# Fitting a helical minibinder to YedF

A protein surface that mixes oily side chains, charged groups and exposed backbone poses a chemical problem. Covering the oily parts is favorable, but every polar group covered with them loses water and needs a new partner. The target here was such a surface on YedF, a sulfurtransferase-like selenium metabolism protein from Clostridia, and the binder was a 78-residue minibinder.

Target sequence, possibly a single domain of the protein: MDIHDLASKLAPFFASKEEIAGTVLFIQGESLGRGDEELGKILMKSFLTTLAGMDEVPEALLFVNSGVKLVVEGSTVLGPLKILEEKGVYLGSCGTCLDYFKLKDKVVAGEVTNMGNILNYLTKSLKVISL

Starting binder: DYEELKELEEKMLKKSEKIIKVAIDMIIAVRKAGSKKEKKKAIIKYGGMLRRFMFQFGRLAEEYIEAAEEVEKEEKKQ

This is the structural model for those sequences.
């Protein structure tokens, strides 16, 4: 494959101000769903572990509110999150939320981001799944 | 401030390293593939990773430009 062929195959990537291809997960809490908190934490771990093992991965995981607790030291889901990050999934956590919980210096998966970047992902993606 | 610029530069460097590694891994996988189907699968897999990392790099570059402009404005006020 020559350079021209490779550039042609990569060109759609460089055209990227229009729309983010793929799915964005908007994770609003440490617990998946409403109701029992402990079950919700078990379900979140199951969800992220399963997702990390899939061939098709989302464009980004965006963490707000208590969801930011998933990306810090001690979290039981750091393994799956690191796998997703290595696959190029963007992991962005709300800085305001991290400050509120005093966890900003304890983030070990992804990066600290702001609402502007979060909205950029949410409004430009093909599909948003809110958890 | 200057510490924010330094942090953004480091993030951009790390992202660049990931982008280069993915591109190399894609070429190796395509060369190792024994079939047209395997070559296509490798291009789709690594192309997706490359696209996601490059979008993130572009975001970091935009943040860097904004932060650099902010530092310039603060220096002119002094």
């Amino acid at each position: 494959m020559d350079i021209h062929d490779l550039a042609s195959k990569l060109a759609p990537f460089f055209a990227s101000k229009e729309e983010i291809a793929g799915t964005v997960l908007f994770i609003q809490g440490e617990s998946l769903g409403r109701g029992d908190e402990e079950l919700g934490k078990i379900l979140m771990k199951s969800f992220l572990t399963t997702l990390a093992g899939m061939d098709e991965v989302p464009e980004a995981l965006l963490f707000v509110n208590s969801g930011v607790k998933l990306v810090v030291e001690g979290s039981t889901v750091l393994g799956p999150l690191k796998i997703l990050e290595e696959k190029g999934v963007y992991l962005g956590s709300c800085g305001t939320c991290l400050d509120y919980f005093k966890l900003k210096d304890k983030v070990v998966a992804g990066e600290v981001t702001n609402m502007g970047n979060i909205l950029n992902y949410l409004t430009k993606s093909l599909k948003v799944i809110s958890l | 401030d200057y510490e924010e610029l330094k942090e953004l530069e480091e993030k951009m460097l790390k992202k660049s390293e990931k982008i280069i590694k993915v591109a190399i891994d894609m070429i190796i996988a395509v060369r190792k593939a024994g079939s047209k189907k395997e070559k296509k699968k490798a291009i789709i897999k690594y192309g997706g990773m490359l696209r996601r990392f490059m979008f993130q790099f572009g975001r970091l570059a935009e943040e860097y430009i904004e932060a650099a402009e902010e530092v310039e404005k603060e220096e002119k006020k002094q």

All structures and outcomes here were computed, and none was measured in an experiment.

At the start, the binder's second helix made most of the contacts, with Arg51, Arg52, Phe55, Gln56 and Arg59 among the residues facing the target. From the first helix, Lys11 reached the target's Glu111. In each round, a script mutated the best design so far, and the variant was compared with that design.

## Round 1: I43L, R52I and F53Y

Together, I43L, R52I and F53Y underperformed the starting design by a wide margin in silico. The binder's Arg52 had rested against the target's Glu59 and Gly88 and hydrogen-bonded to the backbone of Lys87. Phe53 had also touched Gly88, while Ile43 had no lasting contact. The variant could not be placed reliably on the target, and the loss could not be assigned to any one mutation. All three were dropped.

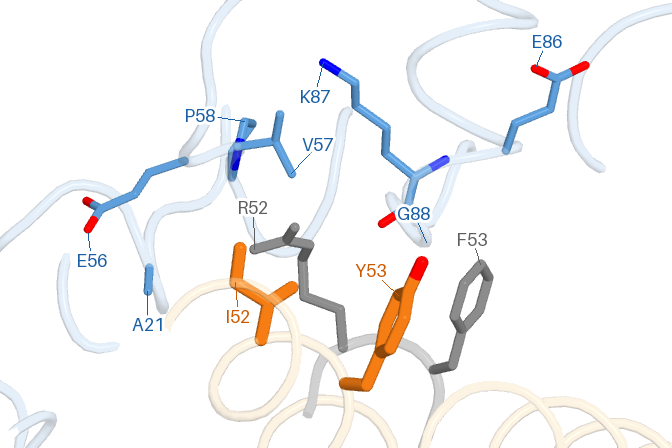
R52I and F53Y near the target's Glu86, Lys87 and Gly88, with old side chains in gray, new ones in orange and target residues in blue. Dashes in these pictures mark polar contacts in a single prediction; the text follows the consensus of the predictions, so the two can differ.

## Round 2: R52M

With R52M alone, predicted affinity decreased sharply. The binding position was again uncertain. Methionine is long and flexible like arginine, but it can neither donate a hydrogen bond to the target's Lys87 backbone nor offer a positive charge near Glu59. Length alone was apparently not enough, and Arg52 stayed.

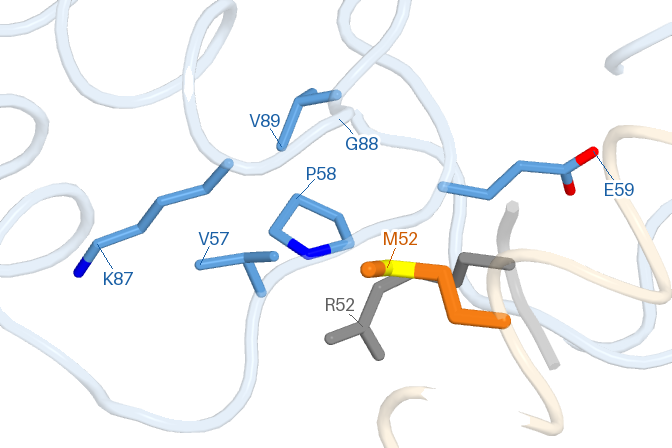
R52M with the target's Glu59, Lys87 and Gly88.

## Round 3: K11H

K11H left predicted affinity about the same. Lys11 had formed a salt bridge with the target's Glu111, which the shorter, mostly neutral histidine only grazed. The bridge seemed to contribute little, as is common when charges are exposed to water. Lysine was retained.

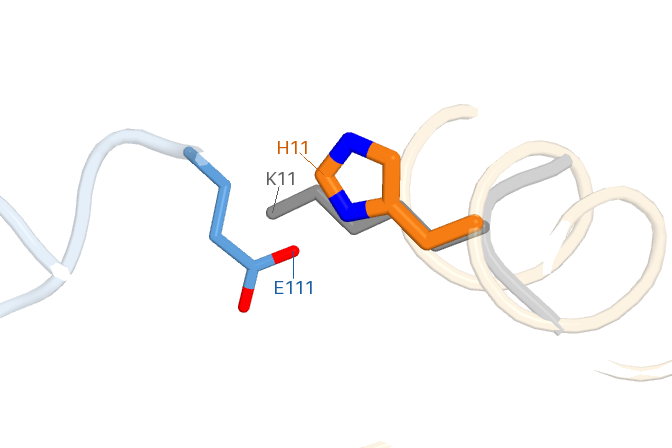
K11H and the target's Glu111, with the old binder overlaid on the new pose.

## Round 4: M49N

The M49N variant underperformed in silico and was discarded. Both methionine and asparagine lay against the target's Lys87, so the contact survived while its chemistry changed. Lysine has a hydrocarbon stem beneath its charged tip, and a polar amide was probably a poorer partner for it.

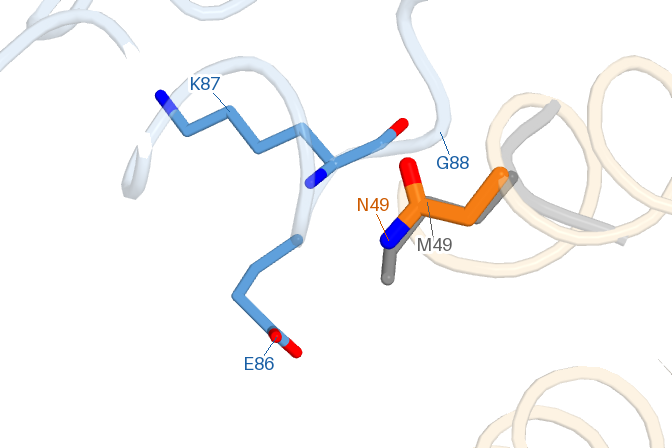
M49N beside the target's Glu86, Lys87 and Gly88, with the old binder overlaid on the new pose.

## Round 5: R52L

Predicted affinity decreased with R52L, though less steeply than with R52M. Leucine also lacks a side-chain donor for the target's Lys87 backbone, and no dependable binding arrangement emerged. That left the milder loss unexplained, and arginine was kept.

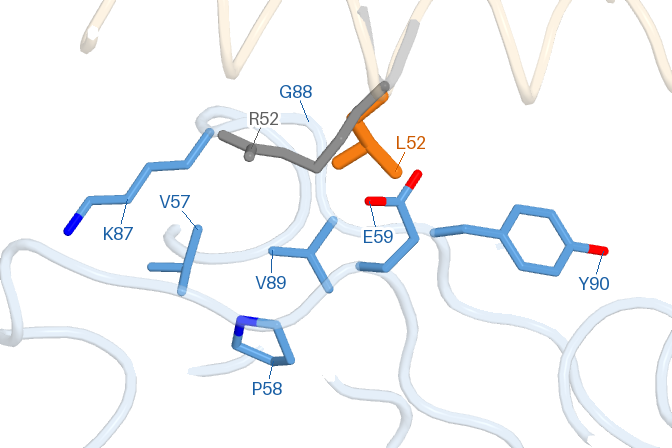
R52L near the target's Glu59, Lys87 and Gly88, with the variant overlaid on the earlier design's pose.

## Round 6: R52Y

R52Y caused a large decrease in predicted affinity, and the binder's placement was once more unresolved. Tyrosine can donate a hydrogen bond, but from a rigid, uncharged ring. Taken together, the substitutions suggested that the pocket by the target's Glu59 and Lys87 favored arginine's combination of reach, charge and donors. The starting design remained the best so far.

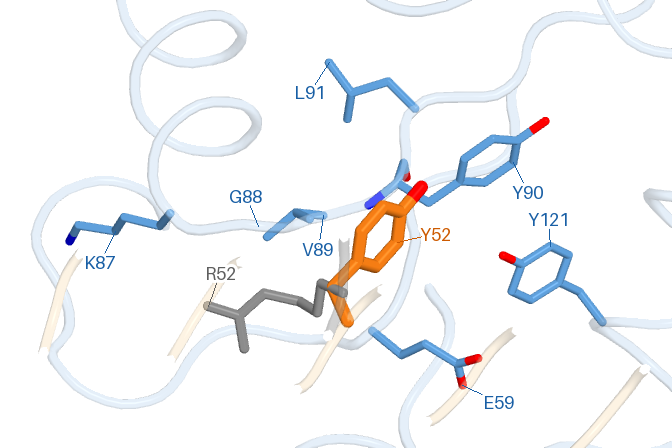
R52Y with the target's Glu59, Lys87, Gly88 and Tyr90.

## Round 7: F55Y

F55Y outperformed the starting design in silico and became the best design so far. Phe55 had nestled against the target's Ile20 and Tyr121. Tyrosine kept those contacts, reached Ala15 and hydrogen-bonded to Asn120, as suits an oily patch with a polar rim.

The binder also shifted, bringing its Glu9 against the target's Ile3, its Phe57 against Phe14 and its Ala61 against Ala7. The gain may have come from this broader fit as well as from the new hydrogen bond.

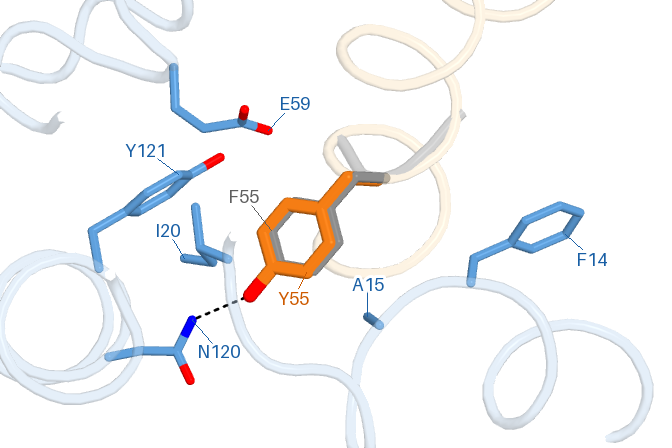
F55Y among the target's Ala15, Ile20, Asn120 and Tyr121, with the old binder overlaid on the new pose.

## Round 8: K18M

K18M made no appreciable difference to predicted affinity. On the binder's first helix, Lys18 had only brushed the target's Glu86, and methionine found no lasting partner. Little appeared to be lost or gained, and the mutation was not kept in this round.

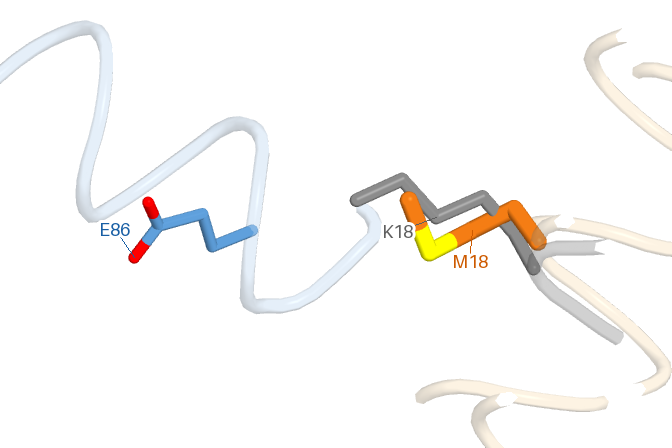
K18M and the target's Glu86.

## Round 9: Q56H

The Q56H variant badly underperformed the best design so far in silico. Gln56 had hydrogen-bonded to the backbone of the target's Gly88 while lying against Tyr90. Histidine kept the Tyr90 contact but bonded to Glu111 instead, and the binder's Lys11 gained close contact with that same glutamate.

Hydrogen bonds were evidently not interchangeable. One to a relatively fixed backbone group may position a helix better than one to a mobile side chain. Glutamine stayed.

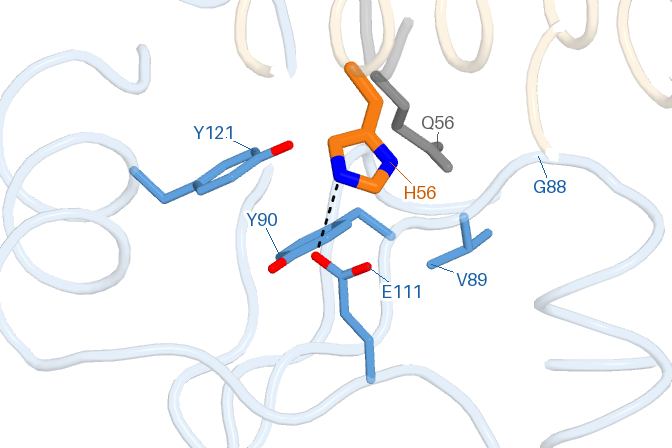
Q56H with the target's Gly88, Tyr90 and Glu111.

## Round 10: R59Q

R59Q decreased predicted affinity and was rejected. Arg59 had hydrogen-bonded to the target's Asn117 and leaned on Ala15 and Asn120. Glutamine only skimmed these residues, and the binder's Tyr55 lost its contact with Ala15. Although polar, glutamine was probably too short to replace arginine here.

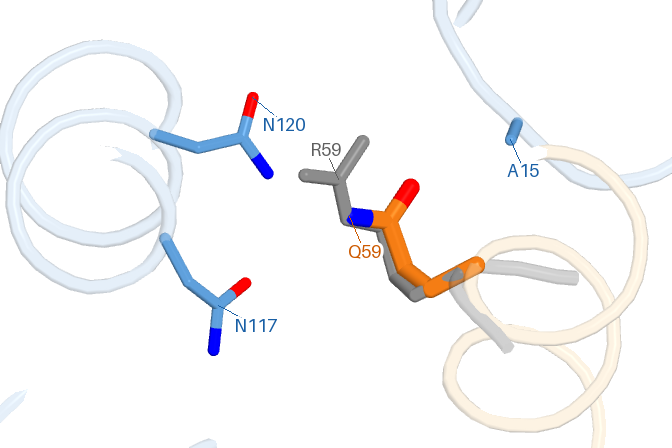
R59Q facing the target's Ala15, Asn117 and Asn120.

## Round 11: A61M

Predicted affinity held roughly steady with A61M. Ala61 sat against Ala7 and Ala11 on the target's first helix, and methionine extended the contact to Leu10 and Phe14. The cost of immobilizing a flexible side chain may have offset the extra burial. Alanine was retained.

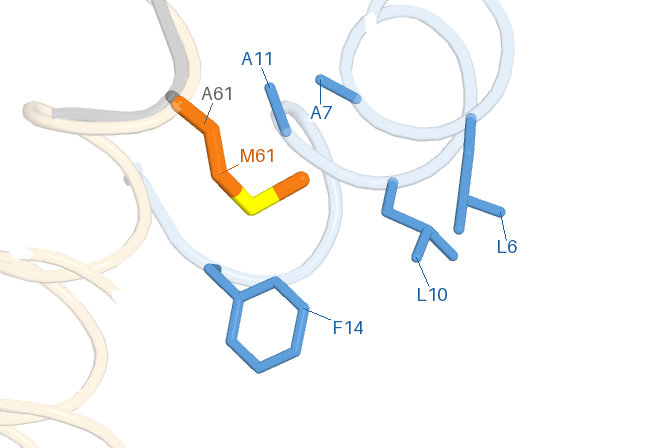
A61M against the target's Ala7, Leu10, Ala11 and Phe14.

## Round 12: K11Q, K18M and E63M

The combination of K11Q, K18M and E63M outperformed the best design so far in silico, and all three were carried forward. Gln11 gave up lysine's salt bridge but stayed against the target's Glu111 and hydrogen-bonded to the backbone of Val112. The binder's Lys15 took over the bridge to Glu111.

Met63 settled against the target's Asn117, where Glu63 had made no lasting contact. Met18 again had no stable partner. Its neutral result in round 8 pointed toward the other mutations, but neither was tested alone, so the credit belonged to the set.

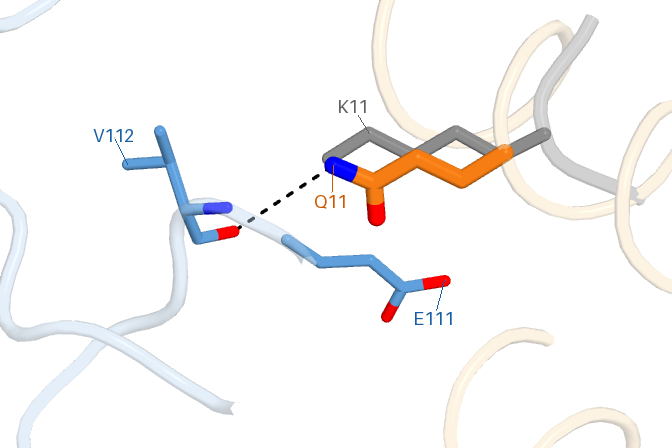
K11Q beside the target's Glu111 and Val112.

## Round 13: M49I

Predicted affinity increased with M49I, making this the best design so far. Isoleucine touched the target's Lys87 just as methionine had, while the binder's Gln11 lost its close contact with Glu111. These contacts did not explain the gain. One reading, consistent with the loss from asparagine, was that the lysine's stem favored a hydrophobic neighbor, particularly a compact, less flexible one.

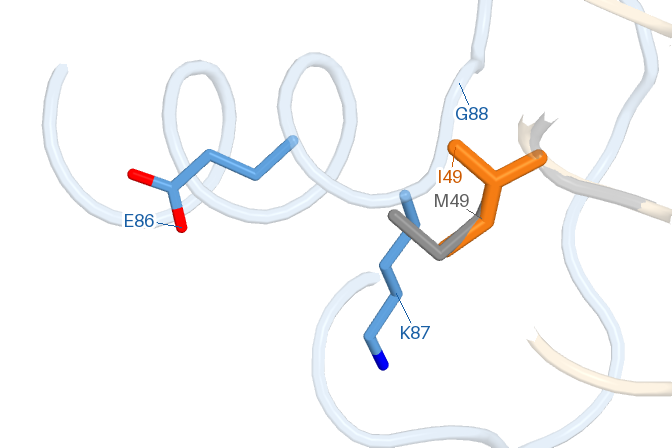
M49I beside the target's Glu86, Lys87 and Gly88.

## Round 14: M54F

M54F performed about as well in silico as its parent. Met54 had touched the target's Phe14, but phenylalanine made no persistent contact, so no pairing of aromatic rings resulted. The methionine contact seemed dispensable, though the swap offered no advantage and was not kept.

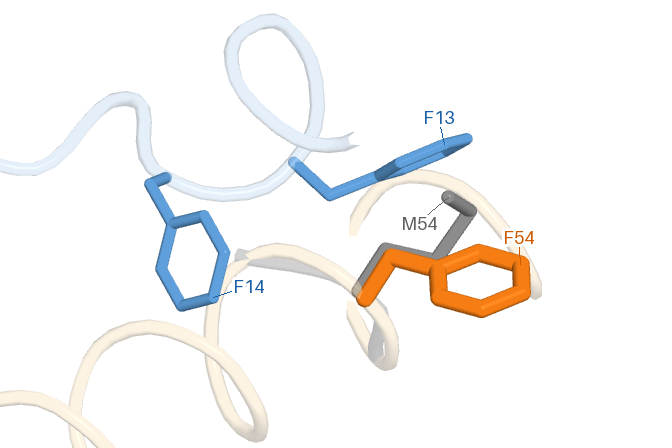
M54F near the target's Phe13 and Phe14.

## Round 15: R59Q

Tried on the updated binder, R59Q again underperformed in silico. Arginine's hydrogen bond to the target's Asn117 and its contact with Asn120 gave way to glancing contacts with those residues and Ser16. Farther along the helix, the binder's Tyr64 lost touch with the target's His4. A loss in both backgrounds strengthened the case for Arg59, which stayed.

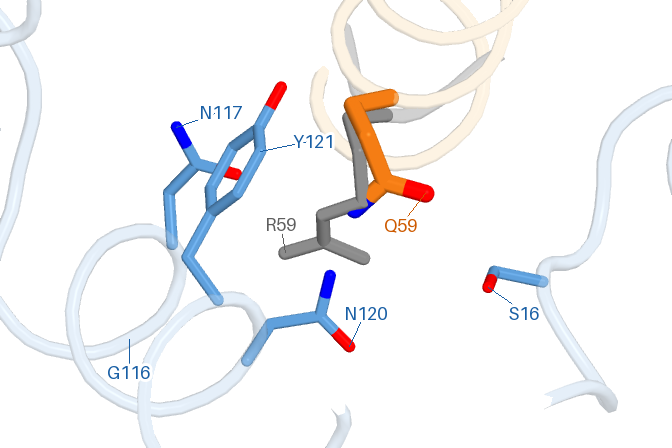
R59Q with the target's Ser16, Asn117 and Asn120.

## Round 16: A68E

A68E brought essentially no change in predicted affinity and was not adopted. Ala68 already touched the target's His4, and glutamate added a hydrogen bond to it. At this end of the interface, the bond may only have repaid the cost of taking water away from the two groups.

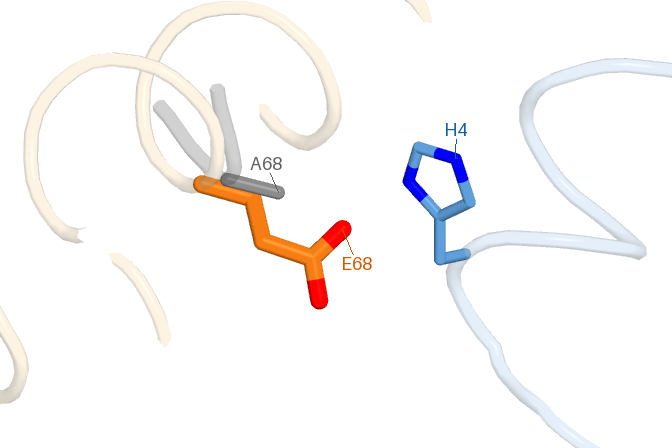
A68E and the target's His4.

## Round 17: A61N

With A61N, predicted affinity was about level. Asparagine stayed against the target's Ala7 and hydrogen-bonded to its backbone but lost alanine's contact with Ala11. The binder's Glu62 also lost contact with the target's Ala15. Gains and losses may have canceled at a position that had already tolerated methionine, and Ala61 remained.

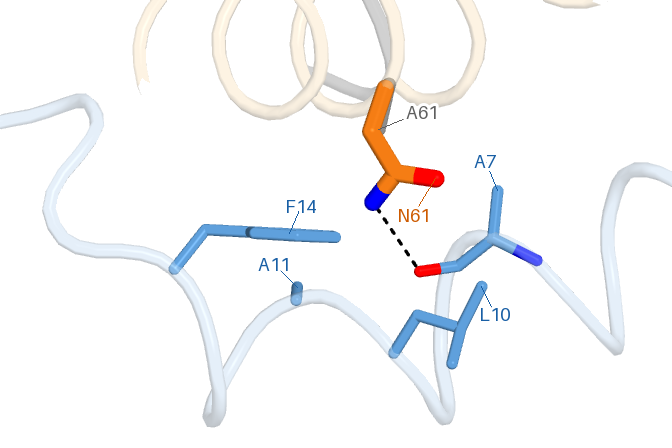
A61N near the target's Ala7, Leu10, Ala11 and Phe14.

## Round 18: E4R

E4R neither outperformed nor underperformed the best design so far in silico. Glu4 had been at the fringe of the target's Asn114, and arginine made no lasting contact. The binder's Glu62 again lost its contact with the target's Ala15, at no evident cost. The charge reversal probably lay too far out to matter and was dropped.

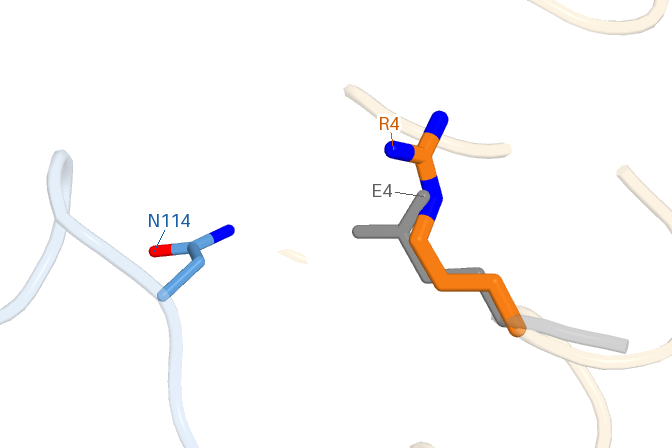
E4R and the target's Asn114.

## The final design

The best design overall came from round 13 and carried K11Q, K18M, M49I, F55Y and E63M. It far outperformed the start in silico, and its interface was predicted with confidence. In this model, Met18 did rest against the target's Glu85.

Final binder: DYEELKELEEQMLKKSEMIIKVAIDMIIAVRKAGSKKEKKKAIIKYGGILRRFMYQFGRLAEMYIEAAEEVEKEEKKQ

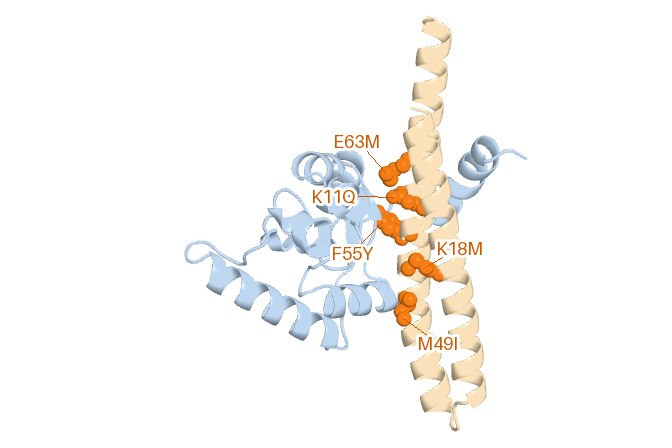
The final complex, with the target in pale blue, the binder in pale orange and side chains that differ from the start as orange spheres.

## What this target wants from a binder

The predictions favored a polar core on the binder's second helix: Arg52 bonding to the target's Lys87 backbone beside Glu59, Gln56 bonding to the Gly88 backbone, and Arg59 reaching Asn117. Every replacement tried at these positions decreased predicted affinity. The ones to avoid were hydrophobic or aromatic residues at 52, histidine at 56 and glutamine at 59.

Around that core, the models preferred tyrosine at 55, covering the target's Ile20 and Tyr121 while bonding to Asn120. At 49, they favored a hydrophobic side chain against the target's Lys87, with isoleucine ahead of methionine and asparagine behind both. Gln11, Met18 and Met63 were favored as a group.

The changes tried at binder positions 4, 54, 61 and 68 made little computed difference, even when they added contacts. The predictions favored preserving the central hydrogen bonds and refining their neighbors over simply touching more of the target.